Scientist: The target is a STAS-like domain-containing protein from Bacillaceae, possibly just one domain of it.

Target sequence: MNINVFDIIGRSALSMSKGNDLYEVIIRHIKKGEKITLNFENVEMFASLFFNTSIGRLLKDYKPEELSEKVRFENLTPVGKDLLRRSIRNSAEYFSNESVRTAIDKVVPEIEGKDR

Starting binder: SVYEEAMDKWNKLSFLYIDNREKFEKKGYDKELERLDKKVAKLDESSDEKKIKDFIKDVEKFFKELDKALQ

Folding the sequences together gives this model.
């Protein structure tokens, strides 16, 4: 299932409120056993709180491998990819997840031209 | 490192806030949270150590306020 993130939150992913809106959409589909693709086309600005609320929060309840099978990301800007990877790494570290590198690589493939 | 400590403490605060968002926003804590989010966006491993430690102090103070508000 393809979800247009712009239609949910608009151009700027800068707030916890927008992060929560996206999180609730994701959870609704995952609980139904659905696989989703989050299309970030036209979403241009990002903050760490947005990804912590929408995606990092998921690692409280889902192992990285489960999340990577259920949620995919398309059309993130380089900044968006970087912030998403940081959110996942920090969330996995917060929950003492020993597969931190695996979580980052499975959810967000290595960002082009970016050092780890 | 001091930077890793800062990120760890920021993330713990962030998840505490997320779990209690409605309560904290009713008390107006969203402004301080947003302020700290902007500060952390400007930090990295090469940032001045005193600047990072000042951020840690801000996070610890805010964490105590949030923790107290939950009691």

Where is the site?

Colleague: Mostly on helices, around the target's Met16, Leu49, Asn52, Arg86, Asn90 and Tyr94. Every structure and outcome here is computed; no binder has been made or tested.

Scientist: Binder residues Met7 and Leu13 make no steady target contact. Does p.Met7Val/p.Leu13Met give a better or worse binder?

Colleague: A better one, as predicted, and it becomes the running best. Val7 grazes target Arg86 and Asn90, while Met13 makes no steady contact. Neither change can be credited alone.

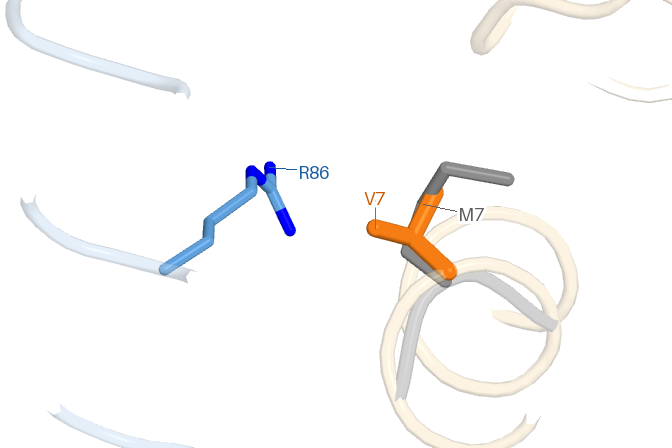
The p.Met7Val change near target Arg86, with old side chains gray, new ones orange and target residues blue. These views use one predicted model apiece and draw its polar contacts as dashes; the text counts only contacts that most of the models share.

Scientist: Leu16 brushes target Tyr94, and Arg21 rests on target Met16. Characterise p.Leu16Ile/p.Arg21Glu.

Colleague: Predicted binding is impaired. Ile16 packs against Tyr94 and Glu21 still meets Met16, so contacts don't explain it; the charge reversal might.

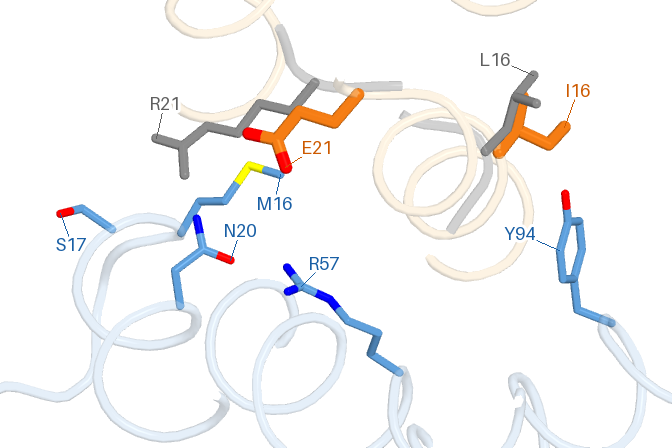
The p.Leu16Ile/p.Arg21Glu changes with target Met16, Arg57 and Tyr94.

Scientist: Phe15 lies against target Asn52, Gly56, Asn90, Ser91 and Tyr94, and Arg21 against Met16. With p.Phe15Leu/p.Arg21Val, does binding drop?

Colleague: Yes, it drops in the model. Val21 keeps Met16, but Leu15 retains only Ser91 and Tyr94, and binder Asp19 loses its salt bridge to target Lys60. Leucine may fill the space less well, though both changes could contribute.

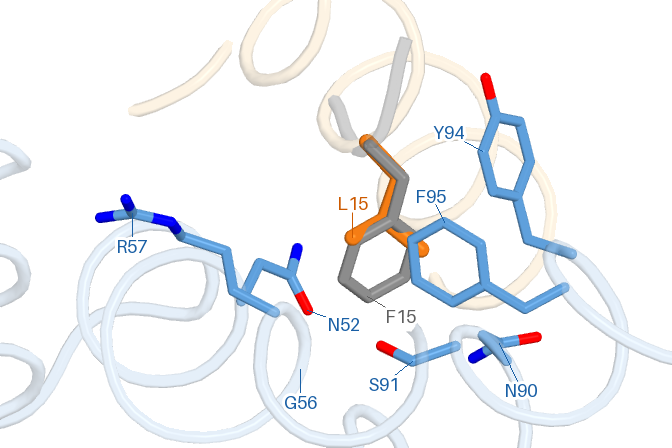
The p.Phe15Leu change with target Asn52, Gly56, Asn90, Ser91 and Tyr94.

Scientist: Asn11 hydrogen-bonds to target Asn52 and sits against Asn90. Is p.Asn11Leu less sticky?

Colleague: Yes, far less, by prediction. Leu11 contacts target Asn90 and Tyr94, the binder shifts, and its Ser14 also stops bonding to Asn52. Leucine's side chain cannot hydrogen-bond, which probably matters among these amides.

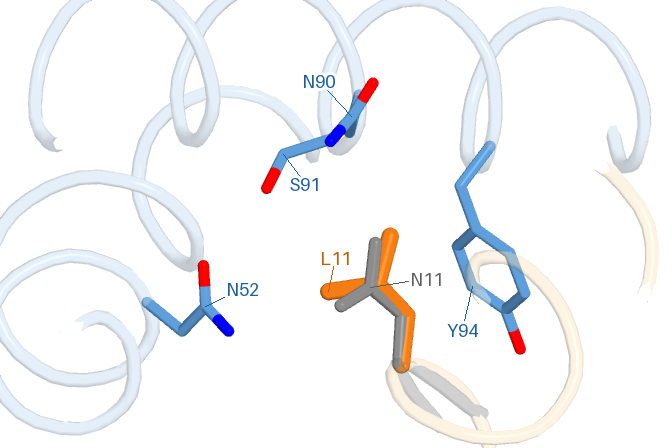
The p.Asn11Leu change with target Asn52, Asn90 and Tyr94.

Scientist: Asp8 forms a salt bridge with target Arg89 and a hydrogen bond with Asn90. Does p.Asp8Glu bind less well than the running best?

Colleague: Yes, much less well in the prediction. Glu8 has no steady contact, and the pose moves. The charge is unchanged, so the extra length probably misplaces the carboxylate.

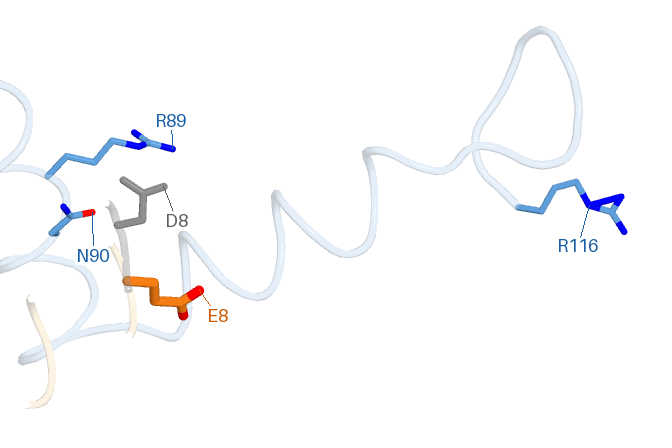
The p.Asp8Glu change with target Arg89 and Asn90.

Scientist: Ile18 nestles against target Asn52, Thr53 and Arg57; Lys64 has no steady partner. Is p.Ile18Met/p.Lys64Glu better or worse?

Colleague: A far worse predicted binder. Met18 loses Arg57, and Glu64 gains no contact. Branched isoleucine may fit better than flexible methionine, but the charge reversal could also contribute.

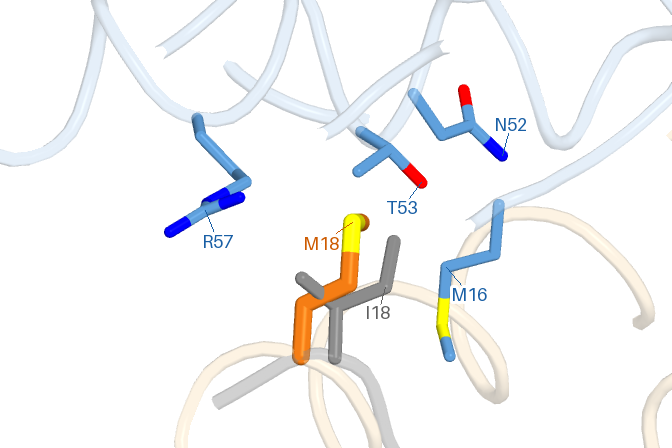
The p.Ile18Met change with target Asn52, Thr53 and Arg57.

Scientist: Glu4 just reaches target Arg86, while Phe63 is off the interface. What is the outcome of p.Glu4Gln/p.Phe63Met?

Colleague: Greatly impaired binding is predicted. Neither new residue holds the target, and the binder shifts, losing some Phe15 packing and the Asp19 salt bridge. Lost charge attraction or altered packing within the binder could be responsible.

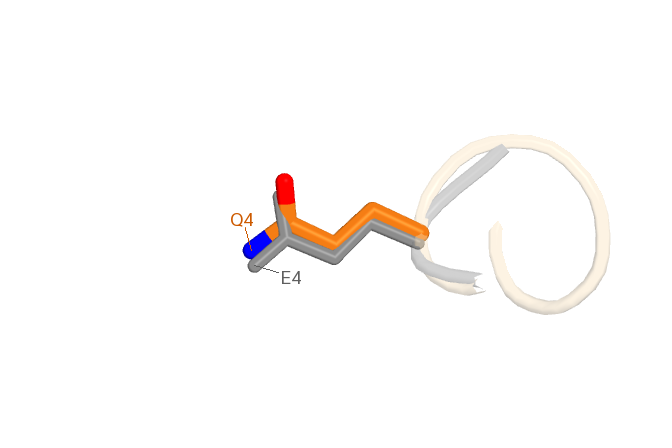
The p.Glu4Gln change, with no target residue close enough to draw.

Scientist: Leu33 lightly touches target Met16 and Leu49; Phe63 has no target partner. Does binding fall with p.Leu33Ala/p.Phe63Tyr?

Colleague: Yes, computed binding falls. Ala33 only skims Leu49, and Tyr63 stays off the interface. Alanine may cover that hydrophobic patch poorly, though its effect isn't isolated.

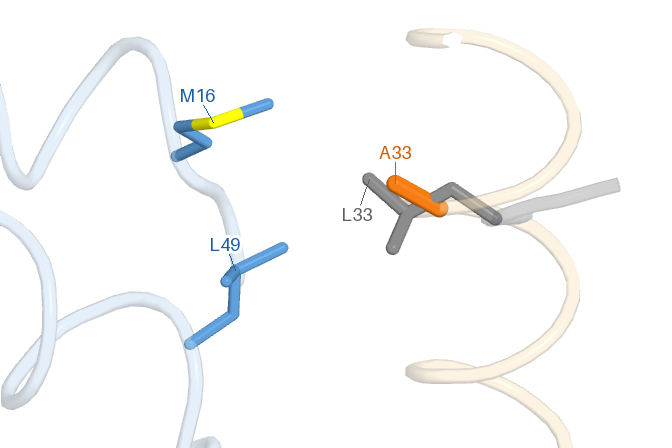
The p.Leu33Ala change with target Met16 and Leu49.

Scientist: Lys64 lacks steady target contacts. Does p.Lys64Tyr reduce stickiness?

Colleague: No, it is predicted to be about equally sticky. Tyr64 finds no lasting partner either, and the running best keeps lysine.

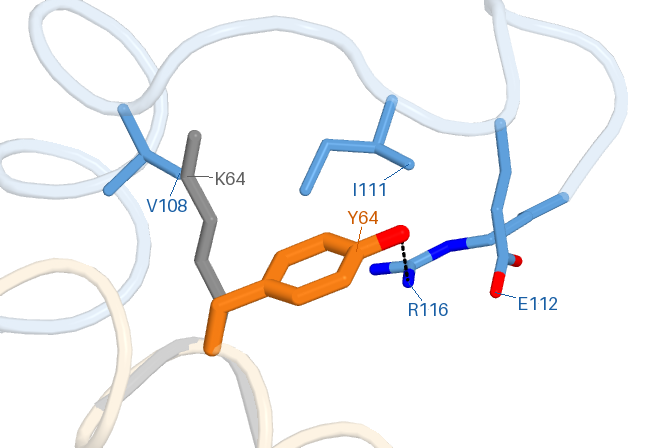
The p.Lys64Tyr change near target Val108, Ile111, Glu112 and Arg116.

Scientist: Glu4 grazes target Arg86, and Asp8 engages Arg89 and Asn90. Does p.Glu4Asp/p.Asp8Tyr bind less well?

Colleague: Yes, far less well in the model. Asp4 loses contact, Tyr8 leans on target Tyr94, and the pose shifts. The ring apparently cannot replace the polar links, although the shorter acid may also hurt.

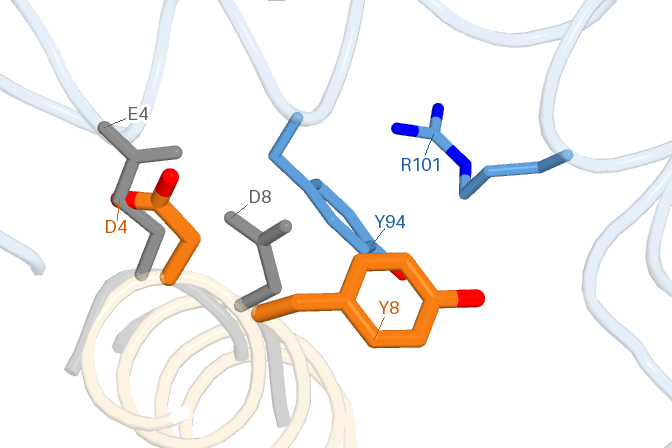
The p.Glu4Asp/p.Asp8Tyr changes with target Tyr94 and Arg101.

Scientist: From the same Asp8, linked to target Arg89 and Asn90, and noncontacting Phe63, is p.Asp8Asn/p.Phe63Lys better or worse?

Colleague: Worse, by prediction. Asn8 has no salt bridge and only brushes Asn90, while Lys63 makes no target contact. Lysine might disturb the binder's own packing, so the cause is uncertain.

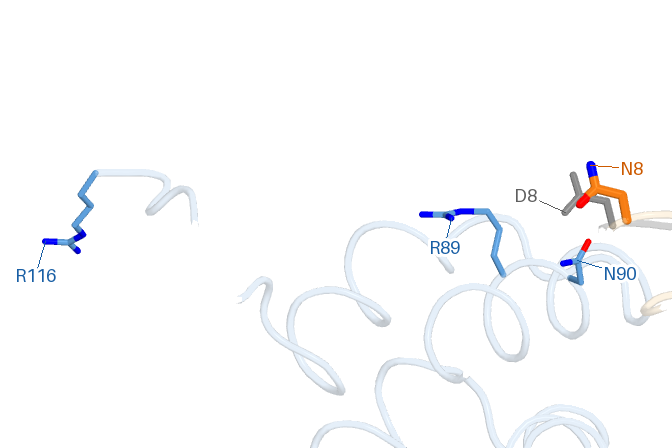
The p.Asp8Asn change with target Arg89 and Asn90.

Scientist: Lys64 again, with no steady target contact: characterise p.Lys64Thr.

Colleague: Modelled binding is impaired. Thr64 has no steady contact either, so the interface offers no explanation. Threonine's modest helix propensity is one possibility.

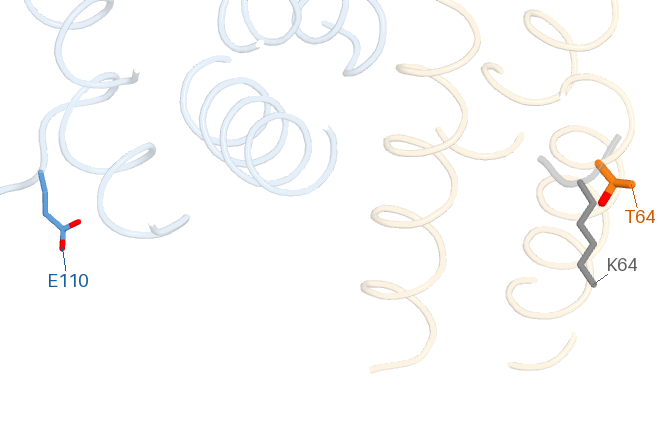
The p.Lys64Thr change near target Glu110.

Scientist: Trp10 hydrogen-bonds to target Ser48 and lies on Leu49. Does p.Trp10Phe make binding drop?

Colleague: No, predicted binding climbs sharply, making this the running best. Phe10 gives up the hydrogen bond and packs against Ser48. Binder Val7 settles onto target Arg86, Asn11 bonds to target Asn90, and Leu33 meets target Met16. The smaller ring may let the helix seat more snugly.

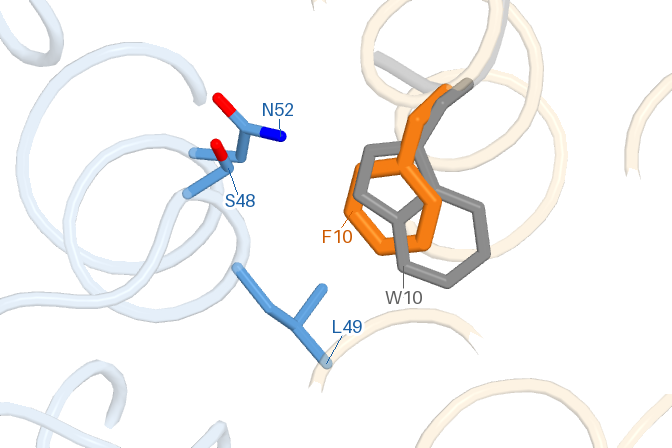
The p.Trp10Phe change with target Ser48, Leu49 and Asn52.

Scientist: Asn11 now hydrogen-bonds to both target Asn52 and Asn90. Is p.Asn11Ser less sticky?

Colleague: Yes, much less in the prediction. Ser11 keeps only Asn90, and binder Glu4 and Asp8 lose contacts with target Arg86. Serine seems too short to bridge both amides; like leucine, it loses the Asn52 bond.

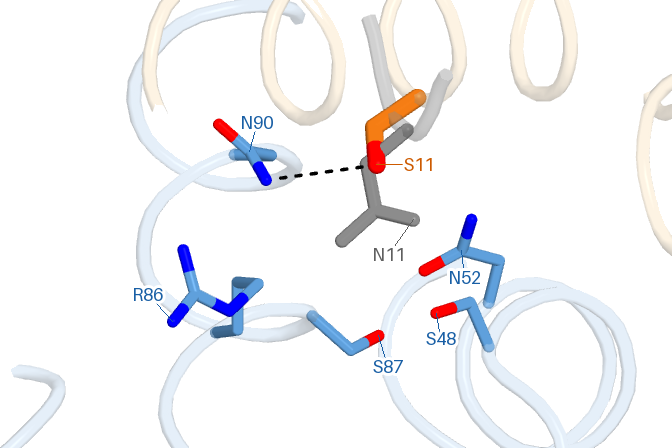
The p.Asn11Ser change with target Asn52, Arg86 and Asn90.

Scientist: Asp37 touches target Leu49 and hydrogen-bonds to its backbone. Does p.Asp37Asn bind less well?

Colleague: No, it is predicted to bind better and becomes the running best. Asn37 still touches Leu49 but bonds to the backbone of target Leu14. A neutral amide can donate hydrogen bonds and is probably easier to bury beside leucines.

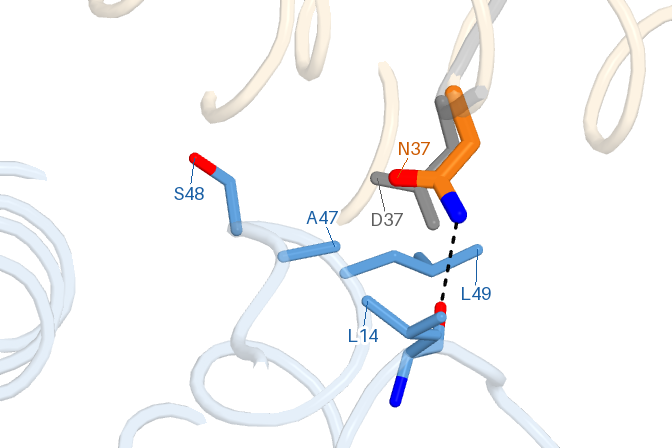
The p.Asp37Asn change with target Leu14 and Leu49.

Scientist: Asp8 now pairs with target Arg86 and Asn90, and Phe15 spans Asn52, Gly56, Asn90, Ser91, Tyr94 and Phe95. Is p.Asp8Asn/p.Phe15Ile better or worse?

Colleague: Neither; predicted binding stays comparable, and the running best stands. Asn8 only skims its partners, and Ile15 loses Gly56 and Phe95. Binder Asp19 gains contacts with target Tyr94 and Phe95, perhaps compensating. So neither the charge nor the ring appears indispensable here.

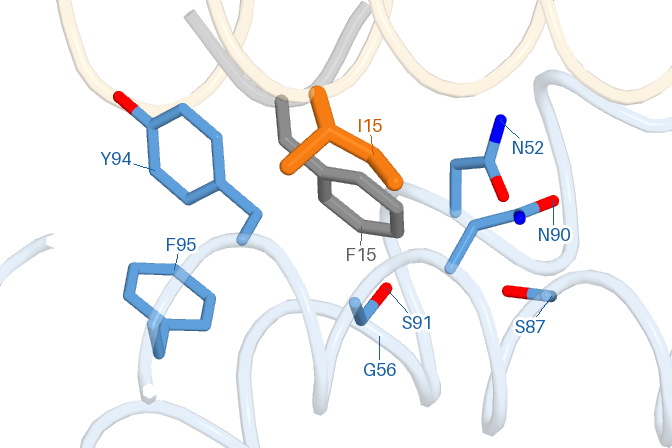
The p.Asp8Asn/p.Phe15Ile variant at position 15, with target Asn52, Gly56, Tyr94 and Phe95.

Scientist: Phe10 now rests on target Ser48 and Leu49. What comes of p.Phe10Leu?

Colleague: Impaired binding, as computed. Leu10 only grazes target Ser48 and Asn52, and binder Leu16 loses its packing against target Tyr94. With tryptophan also poorer, an intermediate-sized ring seems to fit best.

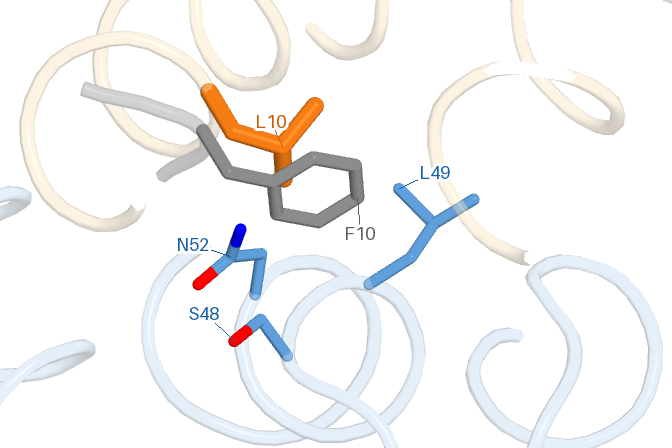
The p.Phe10Leu change with target Ser48, Leu49 and Asn52.

Scientist: Lys42 makes no steady target contact. Does binding drop with p.Lys42Gly?

Colleague: No, it holds roughly steady in the model. Gly42 is also away from the target, which probably explains the tolerance. It isn't carried forward.

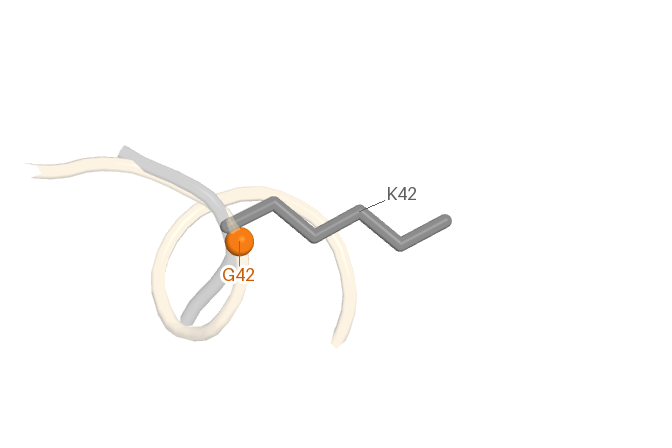
The p.Lys42Gly change, with no target residue near enough to draw.

Scientist: Which design is best overall?

Colleague: The one carrying p.Met7Val/p.Trp10Phe/p.Leu13Met/p.Asp37Asn. It is predicted to bind far better than the start, with a confidently modelled interface.

Final binder: SVYEEAVDKFNKMSFLYIDNREKFEKKGYDKELERLNKKVAKLDESSDEKKIKDFIKDVEKFFKELDKALQ

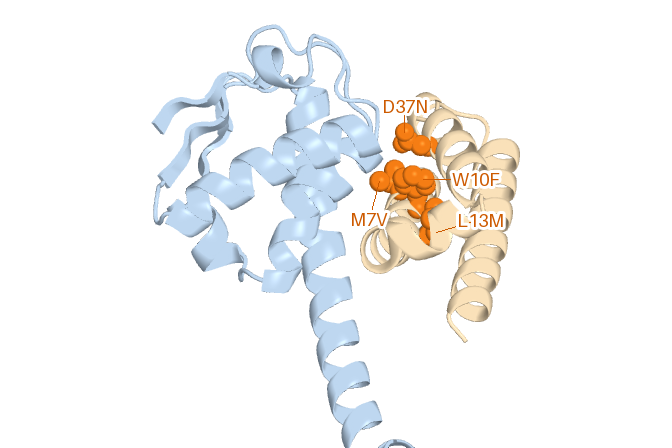
The final complex, with the target pale blue, the binder pale orange and side chains that differ from the start as orange spheres.

Scientist: What does this target want from a binder?

Colleague: The predictions favor a first helix with Phe10 on target Ser48 and Leu49, and Asn11 bridging target Asn52 and Asn90. They favor short Asp8 and, less certainly, Glu4 beside target Arg86. Hydrophobic side chains at binder positions 15 and 18 cover the area around target Asn52, with phenylalanine and isoleucine the safest choices. On the second helix, Leu33 covers target Met16 and Leu49, and neutral Asn37 suits the nearby backbone.

They argue against lengthening Asp8, replacing Asn11 with leucine or serine, and using tryptophan or leucine at position 10. Positions off the interface need care too: threonine at 64 lowers predicted binding, and every variant replacing Phe63 fares worse, though always alongside another change.